The target is a fluoroacetyl-CoA-specific thioesterase-like domain-containing protein from Thermotogota.

Target sequence: MTNLELLRGQSKTVERVVDESCLWNEDQEMAMFSYASTSGLSALVFHVAYEMIQPFLDENEVSVVIAADVRHISPVHVSERLAVGVKVIDIQDNRIKMRGVIMKGESKVLEMEFVRAVVSRNYLRRISIEKTT

Starting nanobody, numbered sequentially along the chain: QVQLQESGGGLVQAGGSLRLSCAASGYTSSIQVTGWYRQAPGKEREFVAAIYRDGDTNYADSVKGRFTISRDNAKNTVYLQMNSLKPEDTAVYYCAAIVRSPDGRAYWGQGTQVTVSS

In silico complex, binder last:
Amino acid sequence: MTNLELLRGQSKTVERVVDESCLWNEDQEMAMFSYASTSGLSALVFHVAYEMIQPFLDENEVSVVIAADVRHISPVHVSERLAVGVKVIDIQDNRIKMRGVIMKGESKVLEMEFVRAVVSRNYLRRISIEKTT
Amino acid sequence: QVQLQESGGGLVQAGGSLRLSCAASGYTSSIQVTGWYRQAPGKEREFVAAIYRDGDTNYADSVKGRFTISRDNAKNTVYLQMNSLKPEDTAVYYCAAIVRSPDGRAYWGQGTQVTVSS
């Protein structure tokens, strides 16, 4: 059995500063106000989850997000300091069901449920090589 | 191969403190995560705390603010400082080490009993 069951019940909360990679710039007029995008905030959650999970995996394994249900509850700006939390909800086979939350103080900014699948690095490399032949 | 030996368990009154130790030997440079897990009678084993190779730490919600995991790299030893103990913390505490390996196996200690009396 892989070490995935050791992740059951784990949670992690870190502080992150929203940087420019999170900028909402789809609307050129609104970009000047430096709002963070839903996708940028989601990436903060995904990256925290990645950091928690990867040390438990074999060298030929990587986890990837395969599904996410996101609710962006309140706006925040680039440069704001946020608490980013993730929690393992369930593990079945190679799938890790997770919850994520972003808080500004006591106010909820974003919440999500998402699934990471553990997949083979060798498989991903093989697909990439075949595409570029 | 990694071998783990827990110590520091015992009987303590509610509100008290204990410090558990997990001494690692063997190929300890391959350890990516060292964690504490516990199992109470009739319950499934549950996560308590972990410390990563880079020094980052994680805690179960039920122990946050009361337990602290730390590491002494010179002694290859990981500690679990348990404060404000409750009867619900009564369990056998196991240390686990996750190593860099193609087969991804974890190594376990034999466990140390912690009993918290009311």
């Amino acid at each position: 059995m892989t070490n995935l069951e050791l992740l059951r019940g784990q949670s992690k909360t870190v502080e992150r500063v929203v940087d420019e990679s999170c900028l909402w710039n789809e609307d050129q007029e609104m970009a000047m106000f430096s709002y963070a995008s839903t996708s940028g905030l989601s990436a903060l959650v995904f990256h925290v989850a990645y950091e928690m999970i990867q040390p438990f995996l074999d060298e030929n394994e990587v986890s990837v997000v395969i599904a996410a249900d996101v609710r962006h509850i309140s706006p925040v700006h680039v440069s704001e300091r946020l608490a980013v939390g993730v929690k393992v909800i369930d593990i079945q086979d190679n799938r890790i069901k997770m919850r994520g939350v972003i808080m500004k103080g006591e106010s909820k900014v974003l919440e999500m449920e998402f699934v990471r699948a553990v997949v083979s690095r060798n498989y991903l490399r093989r697909i990439s090589i075949e595409k570029t032949t | 191969q990694v071998q783990l030996q827990e110590s520091g368990g015992g009987l303590v009154q509610a509100g008290g403190s204990l410090r558990l130790s997990c001494a690692a030997s063997g190929y300890t440079s391959s350890i990516q995560v060292t964690g504490w897990y516990r199992q109470a009678p009739g319950k499934e084993r549950e996560f308590v705390a972990a410390i990563y190779r880079d020094g980052d730490t994680n805690y179960a919600d039920s122990v946050k603010g009361r337990f602290t995991i730390s590491r002494d790299n010179a002694k290859n030893t990981v500690y679990l400082q348990m404060n404000s103990l409750k009867p619900e913390d009564t369990a056998v505490y196991y240390c686990a080490a996750i190593v860099r390996s193609p087969d991804g196996r974890a190594y376990w200690g034999q466990g140390t009993q912690v009993t918290v009396s009311s």

Every structure here is a prediction, and every verdict on binding is computed from the modelled interface rather than measured.

## Y52F in CDR2

The nanobody's Y52 rests against the target's M52, P55 and F56 and hydrogen-bonds to the backbone of M52. Does Y52F leave predicted binding better or worse than in the starting design? Far worse.

The variant has no reliable placement on the target. Phenylalanine keeps the ring and lacks only the hydroxyl, which suggests that the hydrogen bond is an important anchor. The starting design remains the template, the best design so far and the one that receives the next swap.

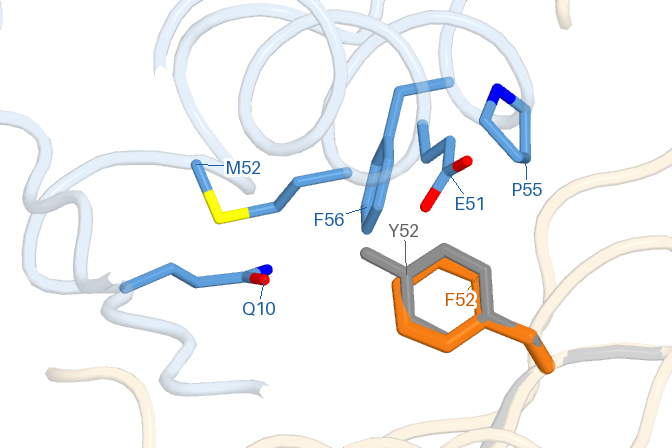
Y52F overlaid on the template's pose, with the old side chain in gray, the new one in orange and the target's M52, P55 and F56 in blue. These views use one predicted model apiece and draw its polar contacts as dashes; only those that persist from model to model count as bonds in the text.

## G104K in CDR3

The binder's G104 hydrogen-bonds through its backbone to the target's N3. Does G104K hurt predicted binding? Yes, it does.

The lysine lies against the target's D58, but the bond to N3 disappears, as does the contact between the binder's R100 and the target's E59. Adding a side chain probably shifts the loop at a cost that the new contact cannot repay. Glycine stays.

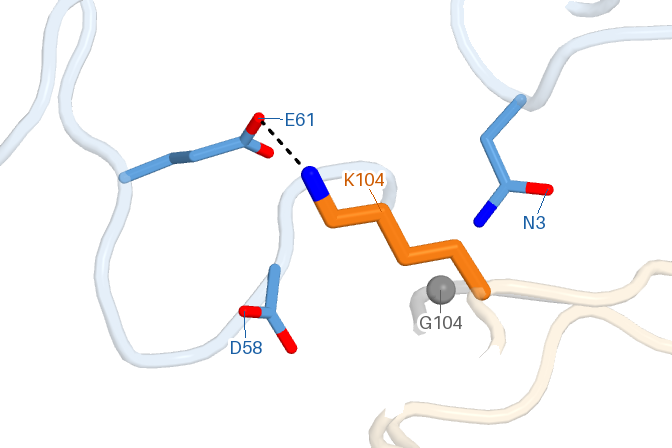
G104K with the target's N3, D58 and E61.

## R105L in CDR3

The binder's R105 only grazes the target's N3. Does R105L reduce the modelled affinity? No, it raises it.

Leucine grazes N3 just as lightly, while over in CDR2, D56 gains packing against the target's K12. The local contacts do not explain the improvement, though leucine may suit the loop's bound shape. R105L becomes part of the template.

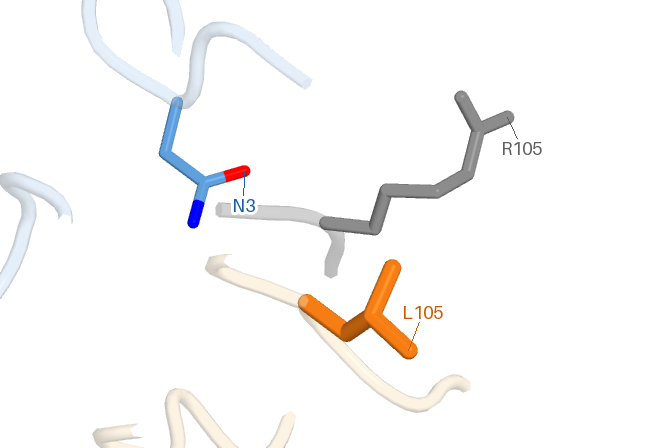
R105L beside the target's N3.

## L105T in CDR3

The template's new L105 makes only that glancing contact with the target's N3. Is L105T predicted to strengthen or weaken binding? It is predicted to weaken it.

Threonine also brushes N3, so the contacts offer no explanation. One possibility is that this shorter, more polar residue, which branches close to the backbone, supports the loop less well. Leucine is kept.

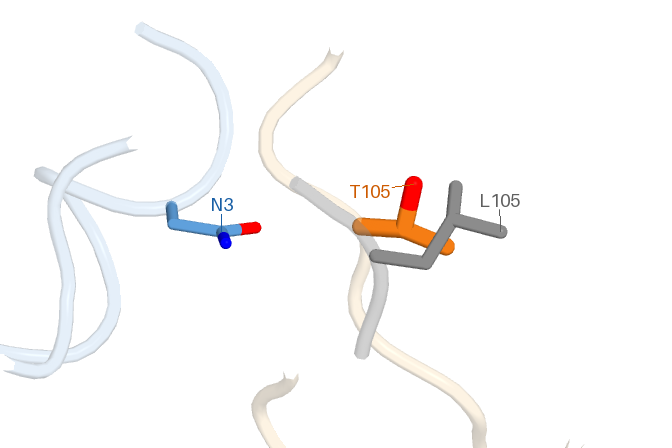
L105T beside the target's N3.

## R100T in CDR3

The binder's R100 leans on the target's E59. Is binding expected to be better or worse with R100T than with the template? Much worse.

Threonine loses E59 and only skims the target's P55 and L57. Arginine's reach and positive charge probably suit this acidic stretch of the target, and threonine supplies neither. The swap is dropped.

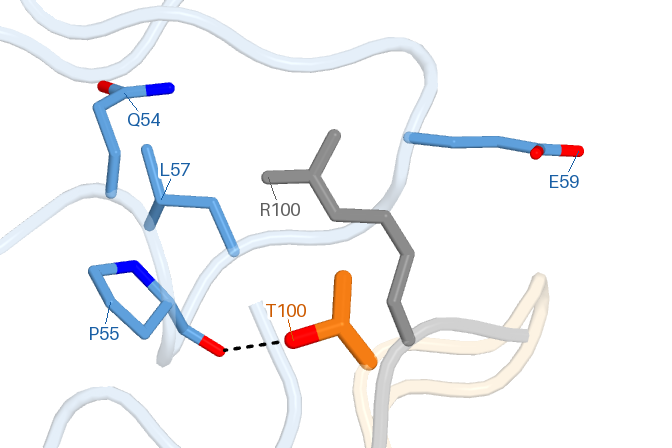
R100T with the target's Q54, P55, L57 and E59.

## N58K in CDR2

In the current template, N58 hydrogen-bonds to the target's Q10 and sits against its S11 and K12. Is N58K expected to hurt binding? Yes, severely.

No convincing bound arrangement emerges. Lysine would bring a longer, positively charged side chain next to the target's own K12, so crowding and repulsion are both plausible causes. The template keeps asparagine.

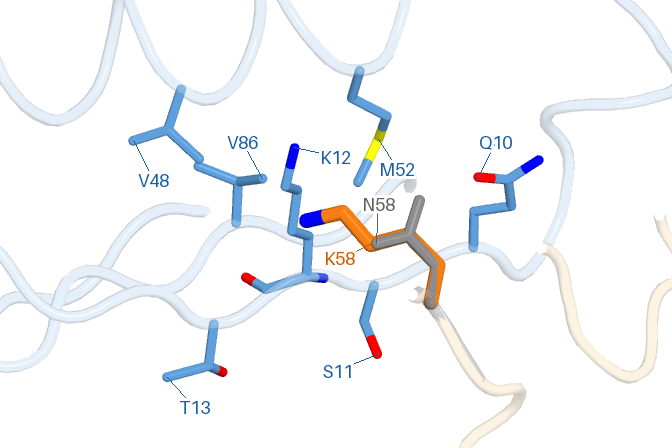
N58K overlaid on the template's pose, near the target's Q10, S11 and K12.

## A106M in CDR3

The binder's A106 lightly touches the target's N3 and L6. Does A106M reduce the predicted affinity? Yes, by a wide margin.

The nanobody can no longer be placed with confidence. A light contact does not always mean there is space to fill, and methionine may be too bulky to sit beside the target's N-terminal helix. Alanine stays.

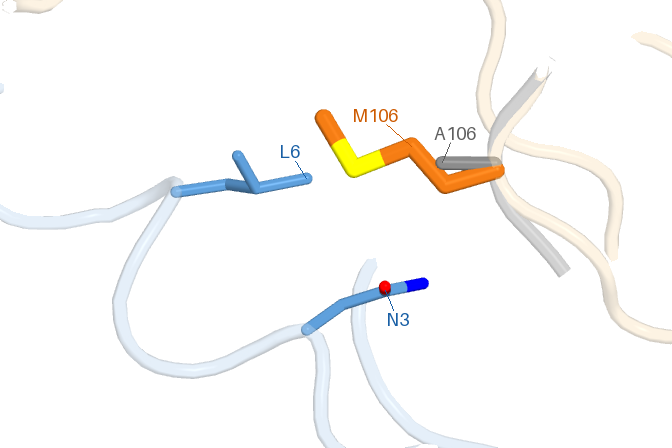
A106M overlaid on the template's pose, with the target's N3 and L6.

## I98A in CDR3

The binder's I98 presses against the target's F56. Is the I98A variant predicted to strengthen or weaken binding? Neither, as predicted binding stays about the same.

Alanine still meets F56 and also contacts the target's N3. New hydrogen bonds join the binder's Y37, N58 and V99 to the target's Q10, S11 and N3, respectively. Meanwhile, the binder's V33 loses the target's P55, and its Y52 loses hydrogen bonds to the target's Q10 and M52.

The interface seems to resettle around the smaller side chain, with the gains offsetting even the loss of the tyrosine's bonds. With no net benefit, the template retains I98.

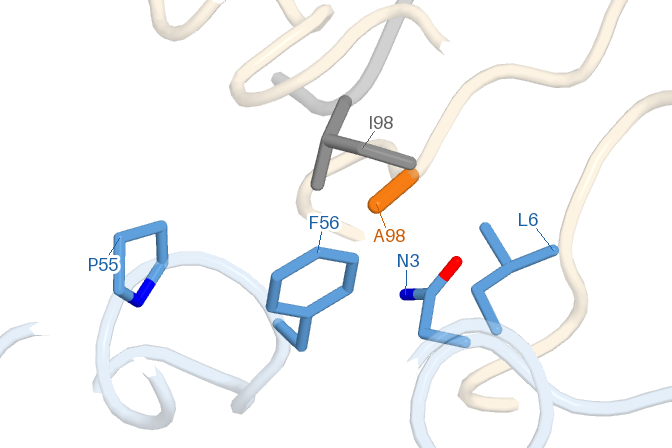
I98A with the target's N3, L6, P55 and F56.

## Y52R in CDR2

The template's Y52 hydrogen-bonds to the target's Q10 and the backbone of its M52, with the ring nestled against M52, P55 and F56. Does Y52R leave modelled binding better or worse? Far worse.

The prediction yields no dependable complex. Arginine can donate hydrogen bonds, but it is flexible and charged, probably a poor match for this nonpolar patch. Together with Y52F, this suggests that the site favors a ring and a hydroxyl in combination, and tyrosine stays.

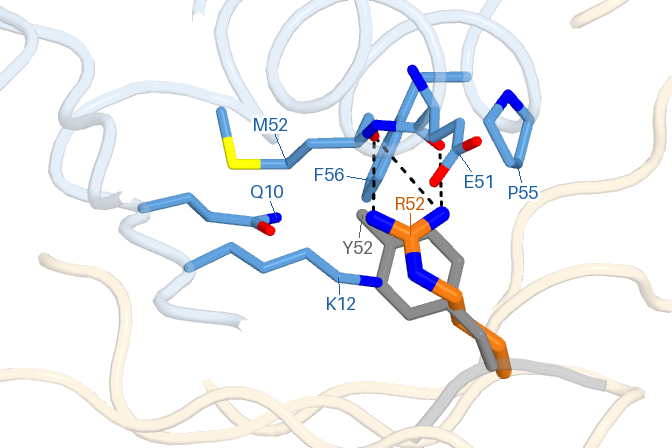
Y52R with the target's Q10, M52, P55 and F56.

## R100L in CDR3

The long side chain of the binder's R100 lies against the target's E59. Does R100L hurt computed binding? Yes, a great deal.

This variant has no trustworthy position on the target. Nonpolar leucine, like polar threonine, is a poor substitute, which fits a need for length, positive charge or both. R100 remains.

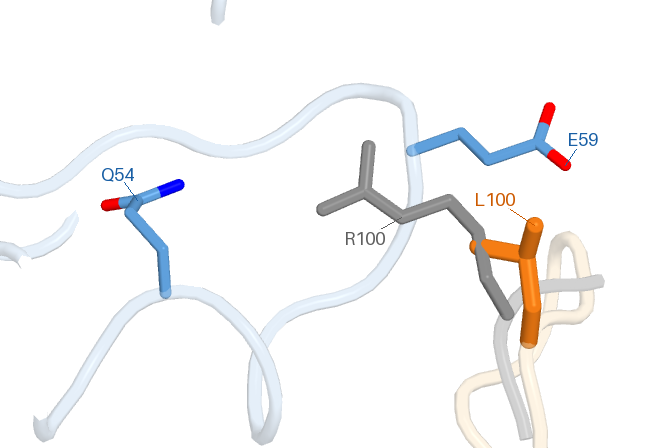
R100L with the target's Q54 and E59.

## N58L in CDR2

The binder's N58 contacts the target's S11 and K12 while hydrogen-bonding to its Q10. Does N58L reduce the expected affinity? Yes, sharply.

The model finds no clear binding mode. Leucine is uncharged and close to asparagine in size, so charge and length cannot be the whole story here. Both leucine and lysine lack the compact amide, which may be what this polar surface needs. The template is unchanged.

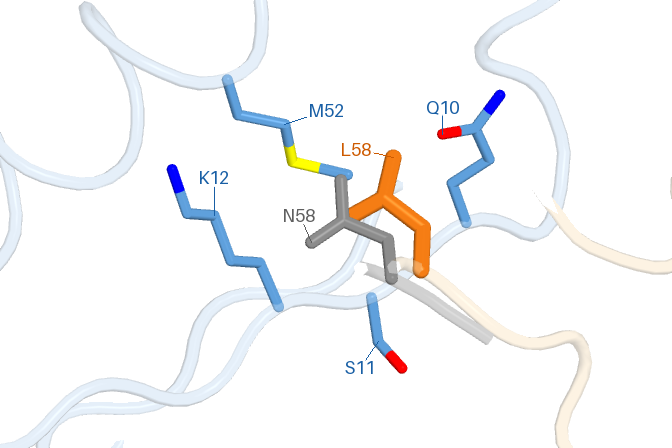
N58L with the target's Q10, S11, K12 and M52.

## P102N in CDR3

The binder's P102 has no consistent contact with the target. Is P102N predicted to strengthen or weaken binding? It is predicted to strengthen it.

Asparagine makes no lasting contact either, but the binder's R100 gains a backbone-to-backbone hydrogen bond with the target's E59. The binder's Q32 and I98 also settle against the target's P55 and N3, respectively. In exchange, the binder gives up hydrogen bonds from Y52 to the target's Q10 and from Y59 to its S11, along with D56's packing against its K12.

Proline restricts the backbone, so replacing it may let CDR3 fit the target more closely. P102N joins R105L in the template.

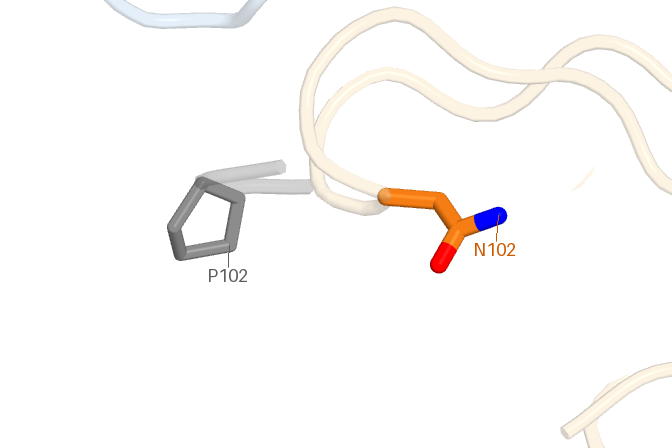
P102N with the old binder overlaid on the new pose and no target residue close enough to draw.

## I98S in CDR3

In the updated template, I98 touches the target's N3 and F56. Does I98S make predicted binding better or worse? Much worse.

Serine keeps the F56 contact and hydrogen-bonds to N3 and to the backbone of the target's P55. The binder's Y37 also gains a bond to the target's Q10. However, the backbone bond with the target's E59 moves from the binder's R100 to S101, and the binder's D103 ends up near the target's D58, pairing two negative charges.

Alanine is tolerated here, albeit in an earlier template, so small size alone is an unlikely cause. A polar group beside F56 and a shifted loop may cost more than the extra hydrogen bonds return. Isoleucine stays.

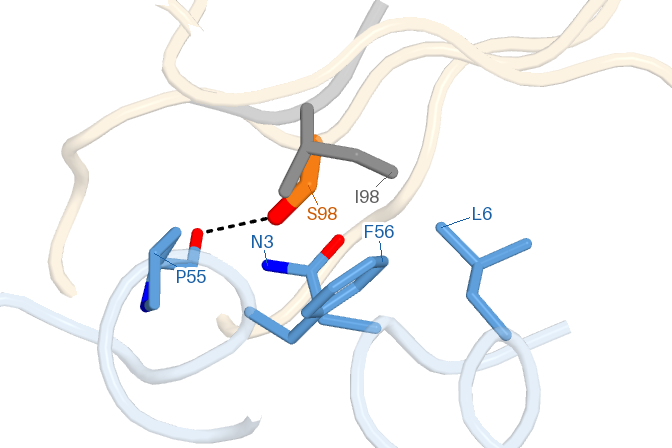
I98S with the target's N3, L6, P55 and F56.

## G104Y in CDR3

The template's G104 shares a backbone-to-backbone hydrogen bond with the target's N3. Does G104Y hurt modelled binding? Yes, badly.

The variant cannot be positioned reliably. With lysine and tyrosine both disfavored, the loop probably depends on glycine's tiny size or its freedom to adopt unusual backbone angles. G104 is retained.

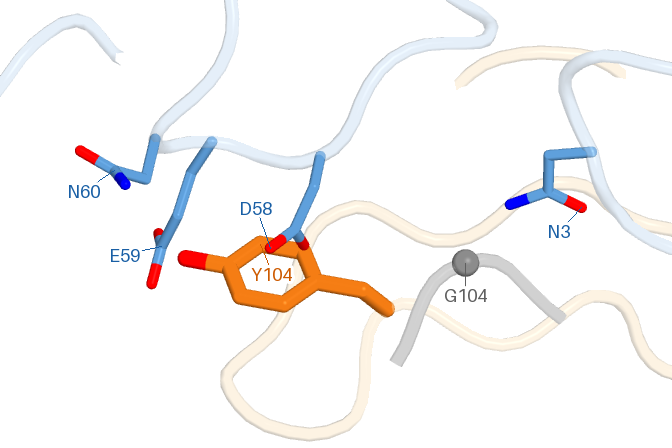
G104Y overlaid on the template's pose, with the target's N3, D58, E59 and N60.

## L105D in CDR3

The binder's L105 now skims the target's M1, T2 and N3. Does L105D reduce the predicted affinity? Yes, it reduces it.

Aspartate brushes only N3. The binder's D56, N58 and Y59 gain contacts along the target's S11 and K12, but its Q32 leaves the target's P55, and its R100 and G104 lose their backbone bonds to the target's E59 and N3. Leucine outperforms arginine, threonine and aspartate in these predictions, so a nonpolar side chain may help hold the loop in place. The swap is not kept.

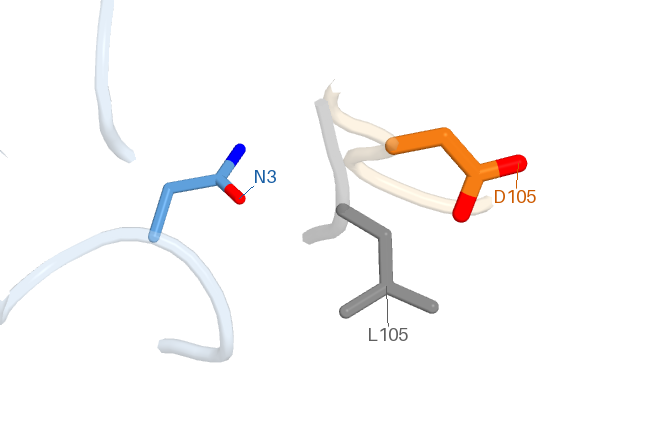
L105D beside the target's N3, with the old binder overlaid on the new pose.

## The resulting design

The best design is P102N/R105L. It is predicted to bind far better than the starting nanobody, with moderate confidence in the modelled interface.

Final sequence: QVQLQESGGGLVQAGGSLRLSCAASGYTSSIQVTGWYRQAPGKEREFVAAIYRDGDTNYADSVKGRFTISRDNAKNTVYLQMNSLKPEDTAVYYCAAIVRSNDGLAYWGQGTQVTVSS

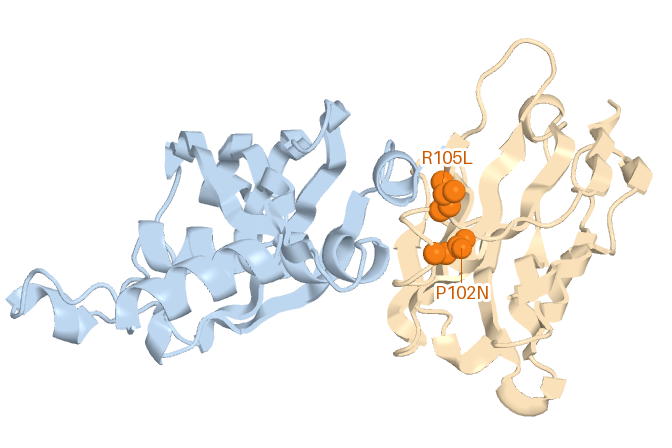
The final complex, with the target in pale blue, the binder in pale orange and the P102N/R105L side chains as orange spheres.

## What this target wants

The predictions favor a binder that covers the target's nonpolar M52, P55 and F56 with a tyrosine at position 52 and a nonpolar residue at 98, where isoleucine and alanine fare about equally. They also favor a compact amide at 58, facing the target's K12, and a long, positive arginine at 100, beside its D58 and E59, even though the target's R121 is close by.

Other binder residues contribute contacts, but their preferences are untested. Q32 and V33 help cover the target's nonpolar patch, and D56 forms a salt bridge with its K12. From the framework, Y37 and W108 meet the target's L6, and F47 meets its Q10.

In CDR3, the predictions favor a loop whose backbone can bond to the target's N3 and E59, with asparagine over proline at 102, glycine at 104, leucine at 105 and a small alanine at 106. Both retained swaps have little or no direct contact, so loop shape appears to matter alongside the side chains that meet the target.

The changes to avoid, according to these models, are removing the ring or hydroxyl at 52, replacing the amide at 58, putting serine at 98, using a shorter neutral residue at 100, adding bulk at 104 or 106, and placing a polar or charged side chain at 105.